# Binding the helices and loop of a MarR family regulator

The surface this binder covers is mostly helical, with a short loop among the helices, and it mixes hydrophobic side chains with charged and polar ones. It belongs to a MarR family winged helix-turn-helix transcriptional regulator from Streptomycetaceae. The binder is a 66-residue minibinder.

Target sequence: MTGEDLLRLLVRTQIHLWEAADSALRDTHDLPLARYLPMRVIEQVPDCRIQDIAEQLAITNSGASQAVDKIERSGHAQRRPNPTDRRSSVVELTASGRELLDAAAKTLDQEMRRNLKVLPETARRQMADSLEALLAPLPD

Starting binder sequence: VSTAYILSLLDERDRARYIRQLIVMLLGKDPDEEEVDDEDKEELYAAVGPEARPYFEKFWRDLAAR

The two are predicted to dock like this:
């Protein structure tokens, strides 16, 4: 298997799994995966700011800000002013946002388990270890 | 590995799917539901590199034709 073949397989796998996750969340919760992912970051990062979302998801600050705008308009998050730095805001989930995130996380987990069932547990563990190794910085 | 190189490895169907995902991740917009204007496109092209531009231009044409 060539390096080109490996890249093609990785990209095609990502395309498939992303679509499966997105479809499951849209069908069950009317929630695109692109909104779910920032909500997860907001929940996980204390005093979460737009730049934290952008960094964690490897998206632009503009993209993170637009995602937060959409989450806020749906009532699932709110920006709070930072009194000591008017150029930044803290983003937090509302109560309904936390409830949606928790329900959506279960749906996402179920869908990913369904898609990975073609692999025995040992193969799934080996794949995770291999992907983590590939993400490590290359030695100088 | 450039975005253009990755796109060159994909068939037409997978290329469109991958481009859609890149637009969503990089711009925070769903191209099926929202207008992606010229300023958005230039931000996108800056992020993915100029060699990928022809693939995205085809995506916009195909989207407009639906």
């Amino acid at each position: 298997m060539t390096g080109e073949d490996l890249l093609r397989l990785l990209v095609r796998t990502q395309i498939h799994l992303w679509e499966a996750a997105d479809s499951a969340l849209r069908d069950t919760h009317d929630l695109p995966l692109a909104r779910y992912l920032p909500m997860r970051v907001i929940e996980q990062v204390p005093d979460c700011r737009i730049q934290d979302i952008a960094e964690q998801l490897a998206i632009t600050n503009s993209g993170a800000s637009q995602a937060v705008d959409k989450i806020e308009r749906s009532g699932h998050a709110q920006r709070r002013p930072n009194p000591t730095d008017r150029r930044s805001s803290v983003v937090e989930l509302t109560a309904s946002g936390r409830e949606l995130l928790d329900a959506a996380a279960k749906t996402l987990d179920q869908e990913m388990r369904r898609n990975l069932k073609v692999l025995p547990e040992t193969a799934r563990r080996q794949m995770a270890d291999s992907l983590e190794a590939l993400l490590a910085p290359l030695p100088d | 590995v450039s975005t253009a190189y990755i796109l060159s490895l994909l068939d037409e169907r997978d290329r469109a799917r991958y481009i859609r995902q890149l637009i969503v991740m990089l711009l925070g917009k769903d191209p099926d539901e929202e207008e992606v204007d010229d300023e958005d496109k230039e931000e996108l092209y800056a992020a993915v590199g100029p060699e990928a531009r022809p693939y995205f231009e085809k995506f916009w044409r195909d989207l407009a034709a639906r």

All structures and binding effects here come from computation, not from experiment. Each mutant is made from, and compared with, the working design, which is the best sequence up to that point.

## The binder's first helix and the end of its second

What happens with arginine in place of Tyr5, isoleucine in place of Val36 and phenylalanine in place of Trp60 in the binder? Predicted binding is stronger, and all three mutations enter the working design. Tyr5, in the first helix, hydrogen-bonds to the target's Glu4 and rests against its Leu7. Arginine gives up the packing but forms a salt bridge with Glu4. Binder positions 36 and 60 have no lasting contact with the target before or after, so the charge pair is a plausible cause, though the three effects cannot be separated.

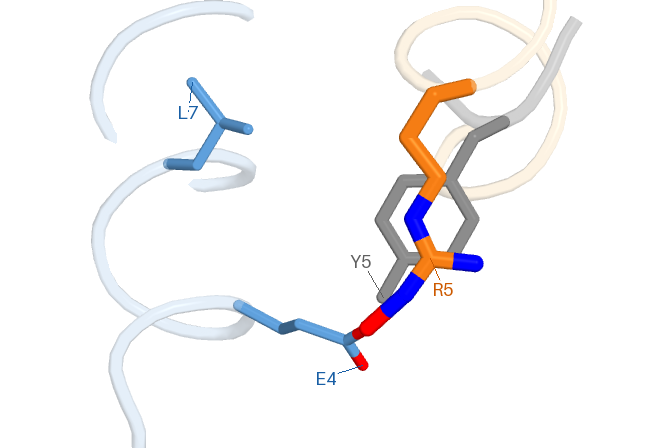
Arginine in place of Tyr5 near the target's Glu4 and Leu7, with the old side chain gray, the new one orange and target residues blue. In every panel, a dashed line is a polar contact in that particular model; the discussion ignores those that don't recur across predictions.

What does glutamine in place of Leu26, late in the binder's second helix, do? The modelled interaction gets much stronger, and the working design takes on Gln26. Leucine holds the target's loop only through a main-chain hydrogen bond to Thr60. Glutamine keeps that bond, packs against the target's Ile59, and uses its side chain to hydrogen-bond to the backbone of Ala58 and Thr60. Loops often leave backbone groups exposed, and an amide can pair with them as leucine cannot, which probably explains the gain.

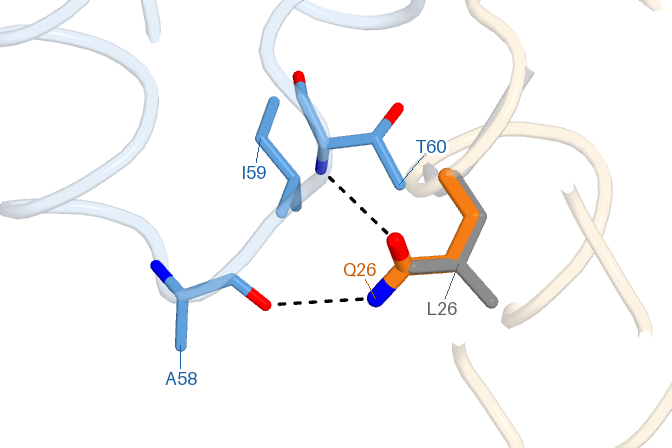
Glutamine in place of Leu26, with the target's Ala58, Ile59 and Thr60.

How does the binder fare with glycine in place of the neighbouring Leu27? Predicted binding is weaker, so leucine stays. Both residues only graze the target's Gly63 and Gln66, and the contacts do not explain the loss. Glycine is flexible and a poor helix former, so it may loosen the turn that presents the binder's Gln26.

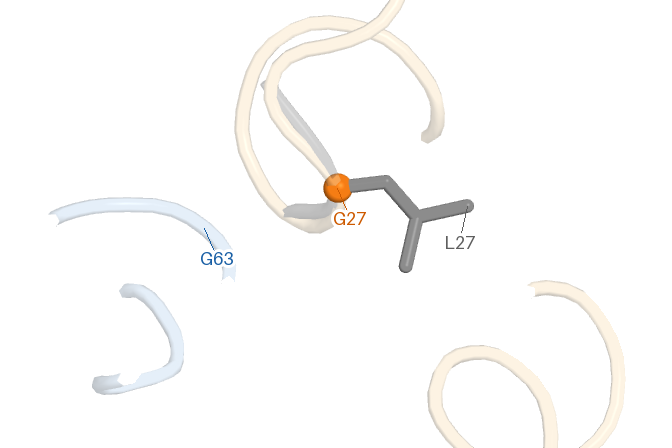
Glycine in place of Leu27, with the target's Gly63.

## Around the target's Val11 and Ile15

What follows from valine in place of Ile6, in the binder's first helix? The modelled interaction hardly changes, and the working design keeps isoleucine. Both branched side chains lie against the target's Val11, so isoleucine's extra carbon seems to add little.

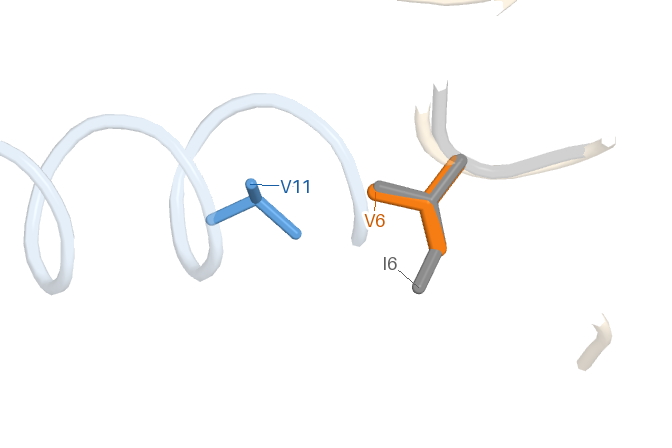
Valine in place of Ile6, with the target's Val11.

What about leucine in place of Tyr18, in the binder's second helix? Predicted binding stays about the same, and the mutation is not adopted. Tyrosine spans the target's Val11 and Ile15, whereas leucine reaches only Ile15. The ring's contact with Val11 appears dispensable, perhaps because the binder's Ile6 and Leu10 also cover that residue.

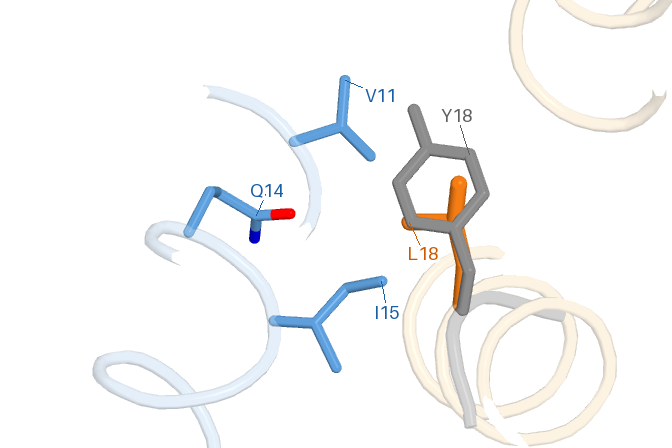
Leucine in place of Tyr18, with the target's Val11, Gln14 and Ile15.

How does a mutant do with lysine in place of Ile6, alanine in place of Arg17 and glutamine in place of Glu43? It is level with the working design in predicted binding and is set aside. Lysine still packs against the target's Val11, presumably through its hydrocarbon stem. Gln43, in the binder's third helix, keeps glutamate's hydrogen bond to the target's Ser62 but no longer packs against Thr60. Alanine gives up arginine's salt bridge to the target's Glu19 and most of its contact with Ile15. Either these losses matter little or they are offset, perhaps by a new hydrogen bond from the binder's Asp14 to the target's His16.

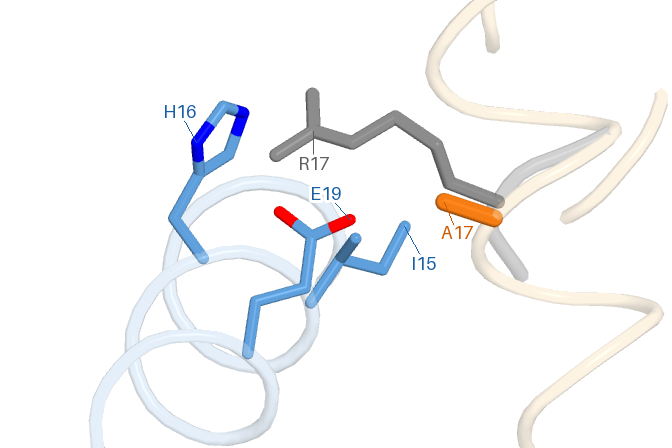
Alanine in place of Arg17, with the target's Ile15, His16 and Glu19.

What comes of asparagine in place of Asp14, early in the binder's second helix? There is no real shift in predicted binding, and aspartate remains. Asparagine has a similar shape but no charge, so the salt bridge to the target's Arg12 gives way to a faint touch on Arg12 and Ile15. Charge pairs open to water often contribute little, which may be the case here.

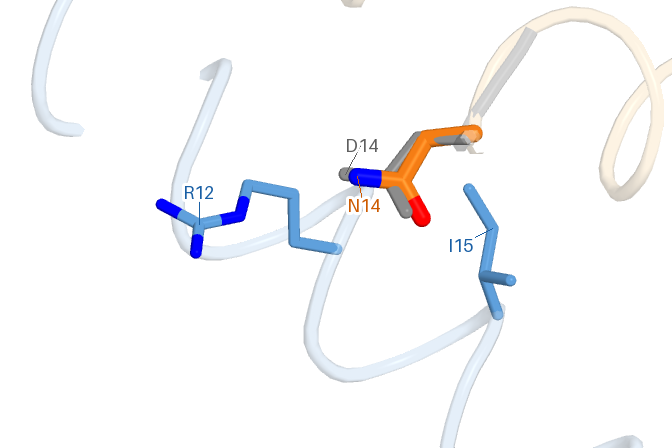
Asparagine in place of Asp14, with the target's Arg12 and Ile15.

What if the binder has glutamine in place of Tyr18? The modelled interaction holds steady, and the working design is unchanged. Like leucine, glutamine packs against the target's Ile15 and loses Val11. The binder's Gln21 also drops its hydrogen bond to the backbone of Ile15. With aromatic, aliphatic and polar side chains performing alike, position 18 looks permissive.

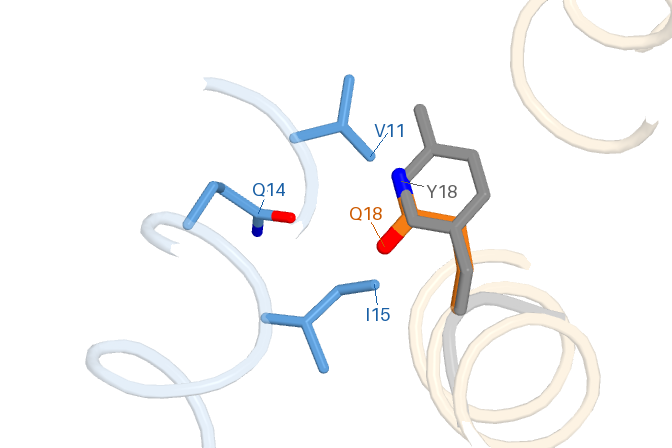
Glutamine in place of Tyr18, with the target's Val11, Gln14 and Ile15.

## The edges of the interface and the loops beside them

What is the effect of threonine in place of Ile23, in the binder's second helix? Predicted binding is essentially unchanged, so isoleucine is kept. Neither side chain makes lasting contact with the target. Elsewhere, the target's Arg26 gains a salt bridge with the binder's Glu33 but also comes near the binder's Arg20, and the attraction and repulsion may cancel.

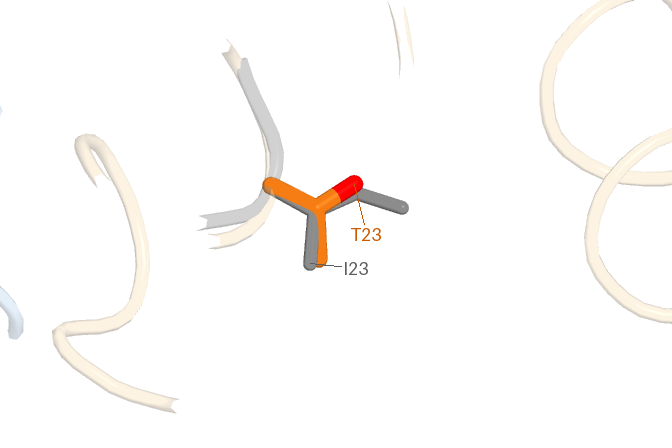
Threonine in place of Ile23, with no target residue near enough to be drawn.

What happens with lysine in place of Arg17, asparagine in place of Lys29 and aspartate in place of Glu34? The modelled interaction gets much weaker, and the mutant is discarded. Lysine preserves the contacts with the target's Ile15 and Glu19, and binder loop position 29 only brushes the target's Gln66 and Lys70 either way. Aspartate, one carbon shorter than glutamate, loses the salt bridge to Lys70. The binder's Gln26 and Gln21 also lose hydrogen bonds to the target's backbone at Ala58 and Ile15, respectively. Changes in the binder's loop may be unsettling its neighbours, but no single mutation can be blamed.

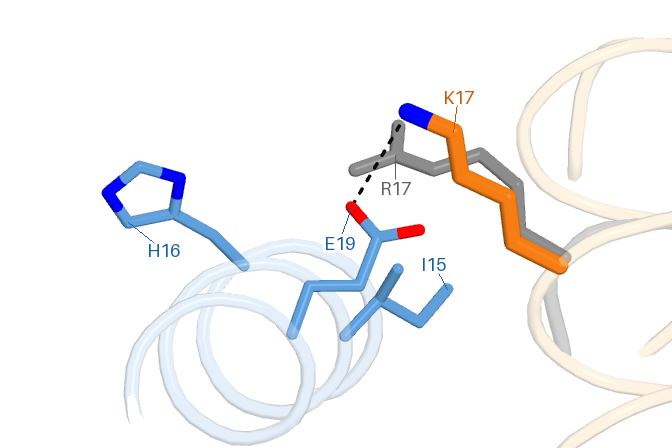
Lysine in place of Arg17, with the target's Ile15, His16 and Glu19.

How does leucine in place of Glu43, in the binder's third helix, turn out? Predicted binding is comparable, and the working design retains glutamate. Glutamate packs against the target's Thr60 and hydrogen-bonds to Ser62, while leucine, with no polar group, scarcely reaches either. These contacts seem to be optional.

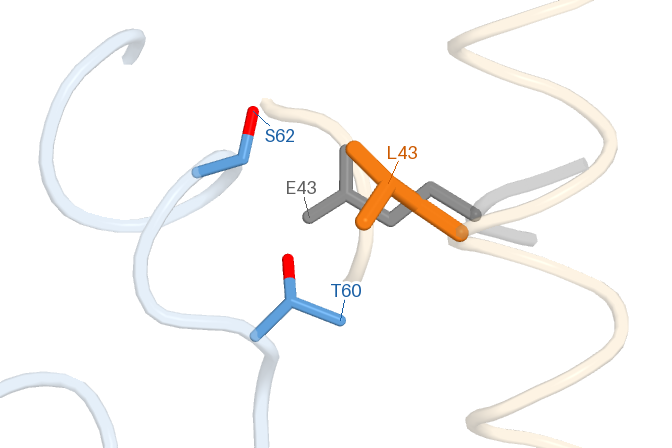
Leucine in place of Glu43, with the target's Thr60 and Ser62.

What do proline in place of Arg5, isoleucine in place of Leu9 and glutamine in place of Lys29 do together? Predicted binding is weaker, and none is carried forward. Proline loses the salt bridge to the target's Glu4, and the binder's Val1 comes away from the target's Leu7. Isoleucine keeps leucine's contacts and adds packing against the target's Arg8, while glutamine settles against its Gln66. Proline, uncharged and prone to distorting helices, is a reasonable suspect, although it is not tested alone.

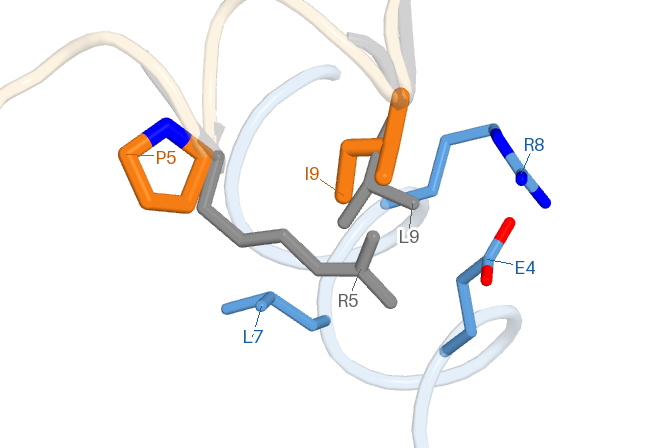
Isoleucine in place of Leu9 and proline in place of Arg5, with the target's Glu4, Leu7 and Arg8.

What results from lysine in place of Arg5, methionine in place of Gln26 and alanine in place of Glu43? Predicted binding is far weaker, so the working design stands. Lysine maintains the salt bridge to the target's Glu4, and alanine loses touch with its Thr60 and Ser62. Methionine still bonds to Thr60 through its main chain, but lacks glutamine's side-chain bonds to the target's loop and its packing against Ile59. Since leucine at binder position 43 is tolerated, suspicion falls mainly on position 26, though this mutant cannot settle the matter.

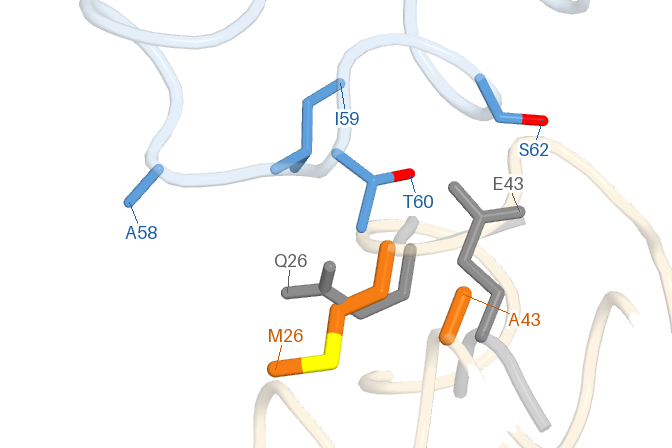
Methionine in place of Gln26 and alanine in place of Glu43, with the target's Ala58, Ile59, Thr60 and Ser62.

What about glutamine in place of Gly28, just past the binder's second helix? The modelled interaction is much as before, and glycine stays. Glutamine keeps the main-chain hydrogen bond to the target's Lys70, adds one to the backbone of its Ala34, and packs against its Gln66, Ala67 and Lys70. Meanwhile the binder's Gln26 loses its main-chain bond to the target's Thr60. The new contacts may simply make up for that loss.

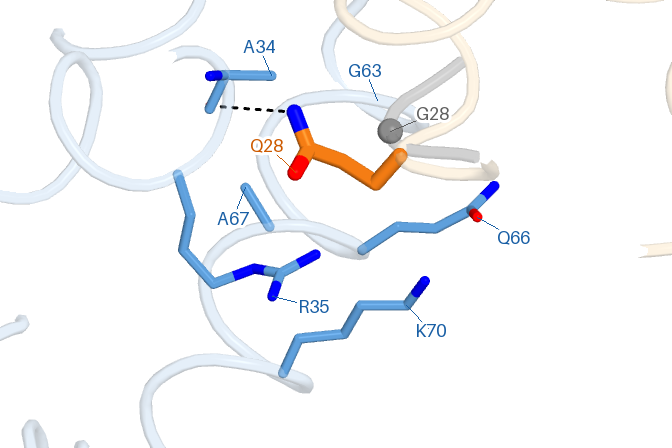
Glutamine in place of Gly28, with target residues including Ala34, Gln66, Ala67 and Lys70.

How does the binder respond to methionine in place of Val1, asparagine in place of Lys29 and serine in place of Asp30? Predicted binding becomes much weaker, and the mutations are dropped. Methionine packs against the target's Leu7 as valine does. Asn29 gains a hydrogen bond to the target's Lys70, but the binder's Gly28 loses its own, and serine forfeits aspartate's salt bridge to the target's Arg26. Every mutant so far that replaces Lys29 is predicted to bind more weakly. It may help shape the binder's loop, but it is never changed alone.

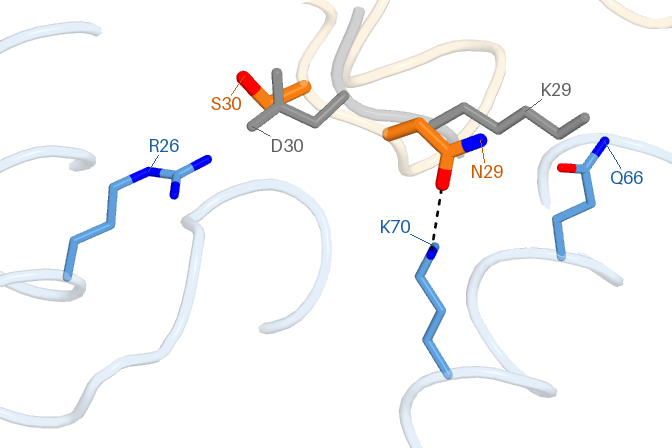
Asparagine in place of Lys29 and serine in place of Asp30, with the target's Arg26, Gln66 and Lys70.

## The target's Ala58 to Thr60 loop and its surroundings

What does methionine in place of Gln26 do by itself? The modelled interaction gets weaker, and glutamine is retained. Methionine packs against the target's Ile59 and keeps the main-chain bond to Thr60, but cannot reproduce the side-chain hydrogen bonds to the backbone of Ala58 and Thr60. The two side chains have similar reach, which points to the amide as the useful feature. The drop is smaller than in the earlier triple mutant, so the other mutations there probably contribute too.

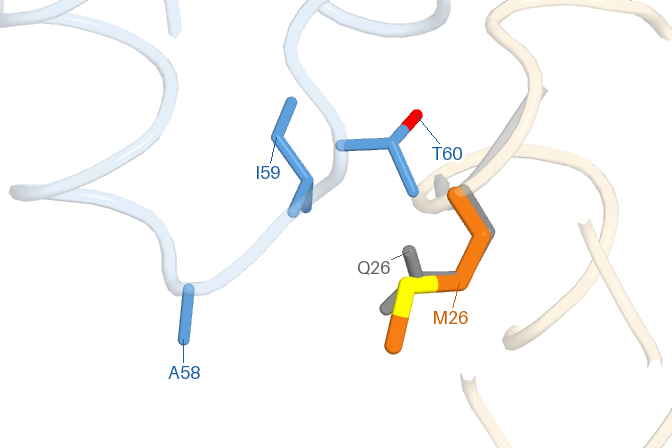
Methionine in place of Gln26, with the target's Ala58, Ile59 and Thr60.

And tryptophan in place of Gln26? Predicted binding is much weaker, leaving the working design as it is. Tryptophan packs against the target's Thr60 and bonds to it through the main chain, but loses Ile59 and the side-chain bonds to the loop. The binder's Arg20 also comes close to the like charge of the target's Arg26. A bulky, rigid ring seems a poor match for the backbone groups that glutamine reaches.

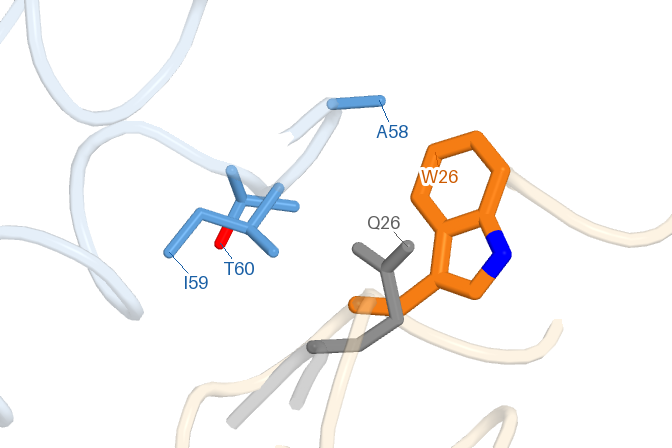
Tryptophan in place of Gln26, with the target's Ala58, Ile59 and Thr60.

What happens with tyrosine in place of Leu9, threonine in place of Leu27 and tyrosine in place of Asp30? The modelled interaction is about equal, and the mutant is not adopted. Tyr9 still packs against the target's Glu4 and Leu7 but loses the main-chain bond to Arg8, and Thr27 makes only glancing contact, as leucine does. Tyr30 trades the salt bridge for packing against the target's Asp22, Arg26 and Pro32 and a hydrogen bond to Asp22, which may compensate in a way serine cannot. The binder's Gln26 shifts its bonding from the target's Ala58 toward Thr60, so it still holds the loop.

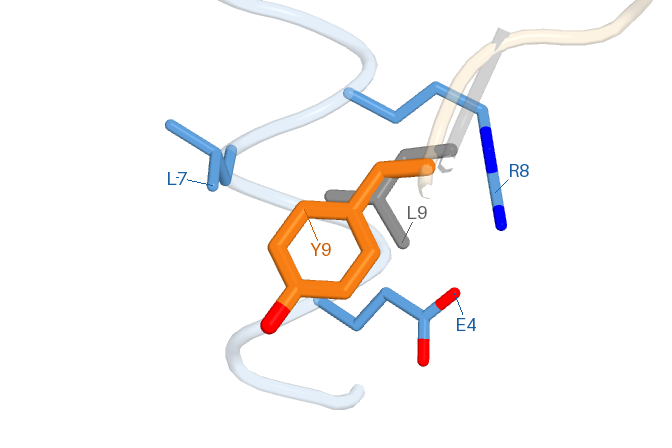
Tyrosine in place of Leu9, with the target's Glu4, Leu7 and Arg8.

## What this target wants from a binder

The best design overall carries Arg5, Gln26, Ile36 and Phe60. Its predicted binding is much stronger than that of the starting sequence, and its interface is modelled with confidence.

Final binder sequence: VSTARILSLLDERDRARYIRQLIVMQLGKDPDEEEIDDEDKEELYAAVGPEARPYFEKFFRDLAAR

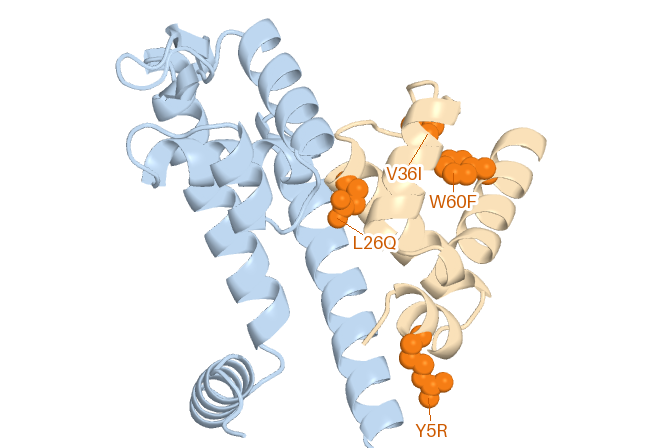
The whole final complex, with the target pale blue, the binder pale orange and the side chains that differ from the start as orange spheres.

Above all, the predictions favor glutamine at binder position 26, where its amide can hydrogen-bond to the backbone of the target's Ala58 to Thr60 loop. Leucine, methionine and tryptophan all give weaker predicted binding. A positive side chain at position 5, facing the target's Glu4, also appears favored, although that evidence comes from combined mutations.

The modelled hydrophobic contact comes from the binder's Val1, Ile6, Leu9, Leu10 and Tyr18 along the target's Leu7, Val11 and Ile15. The binder's Gln21 and Met25 meet the target's Trp18, and Met25 also reaches Ala34, Leu37 and Ile59. Of these binder residues, Leu10, Gln21 and Met25 are never varied, so their needs are untested. Binder positions 6, 14, 18, 23, 28 and 43 each accept a single mutation with little predicted effect.

The predictions argue against glycine at binder position 27 and, less directly, proline at position 5. They also favor caution with the binder's Lys29, Asp30 and Glu34, in the loop facing the target's Arg26 and Lys70. Both mutants that pair asparagine at 29 with a small replacement for one of those acids lose heavily in predicted binding.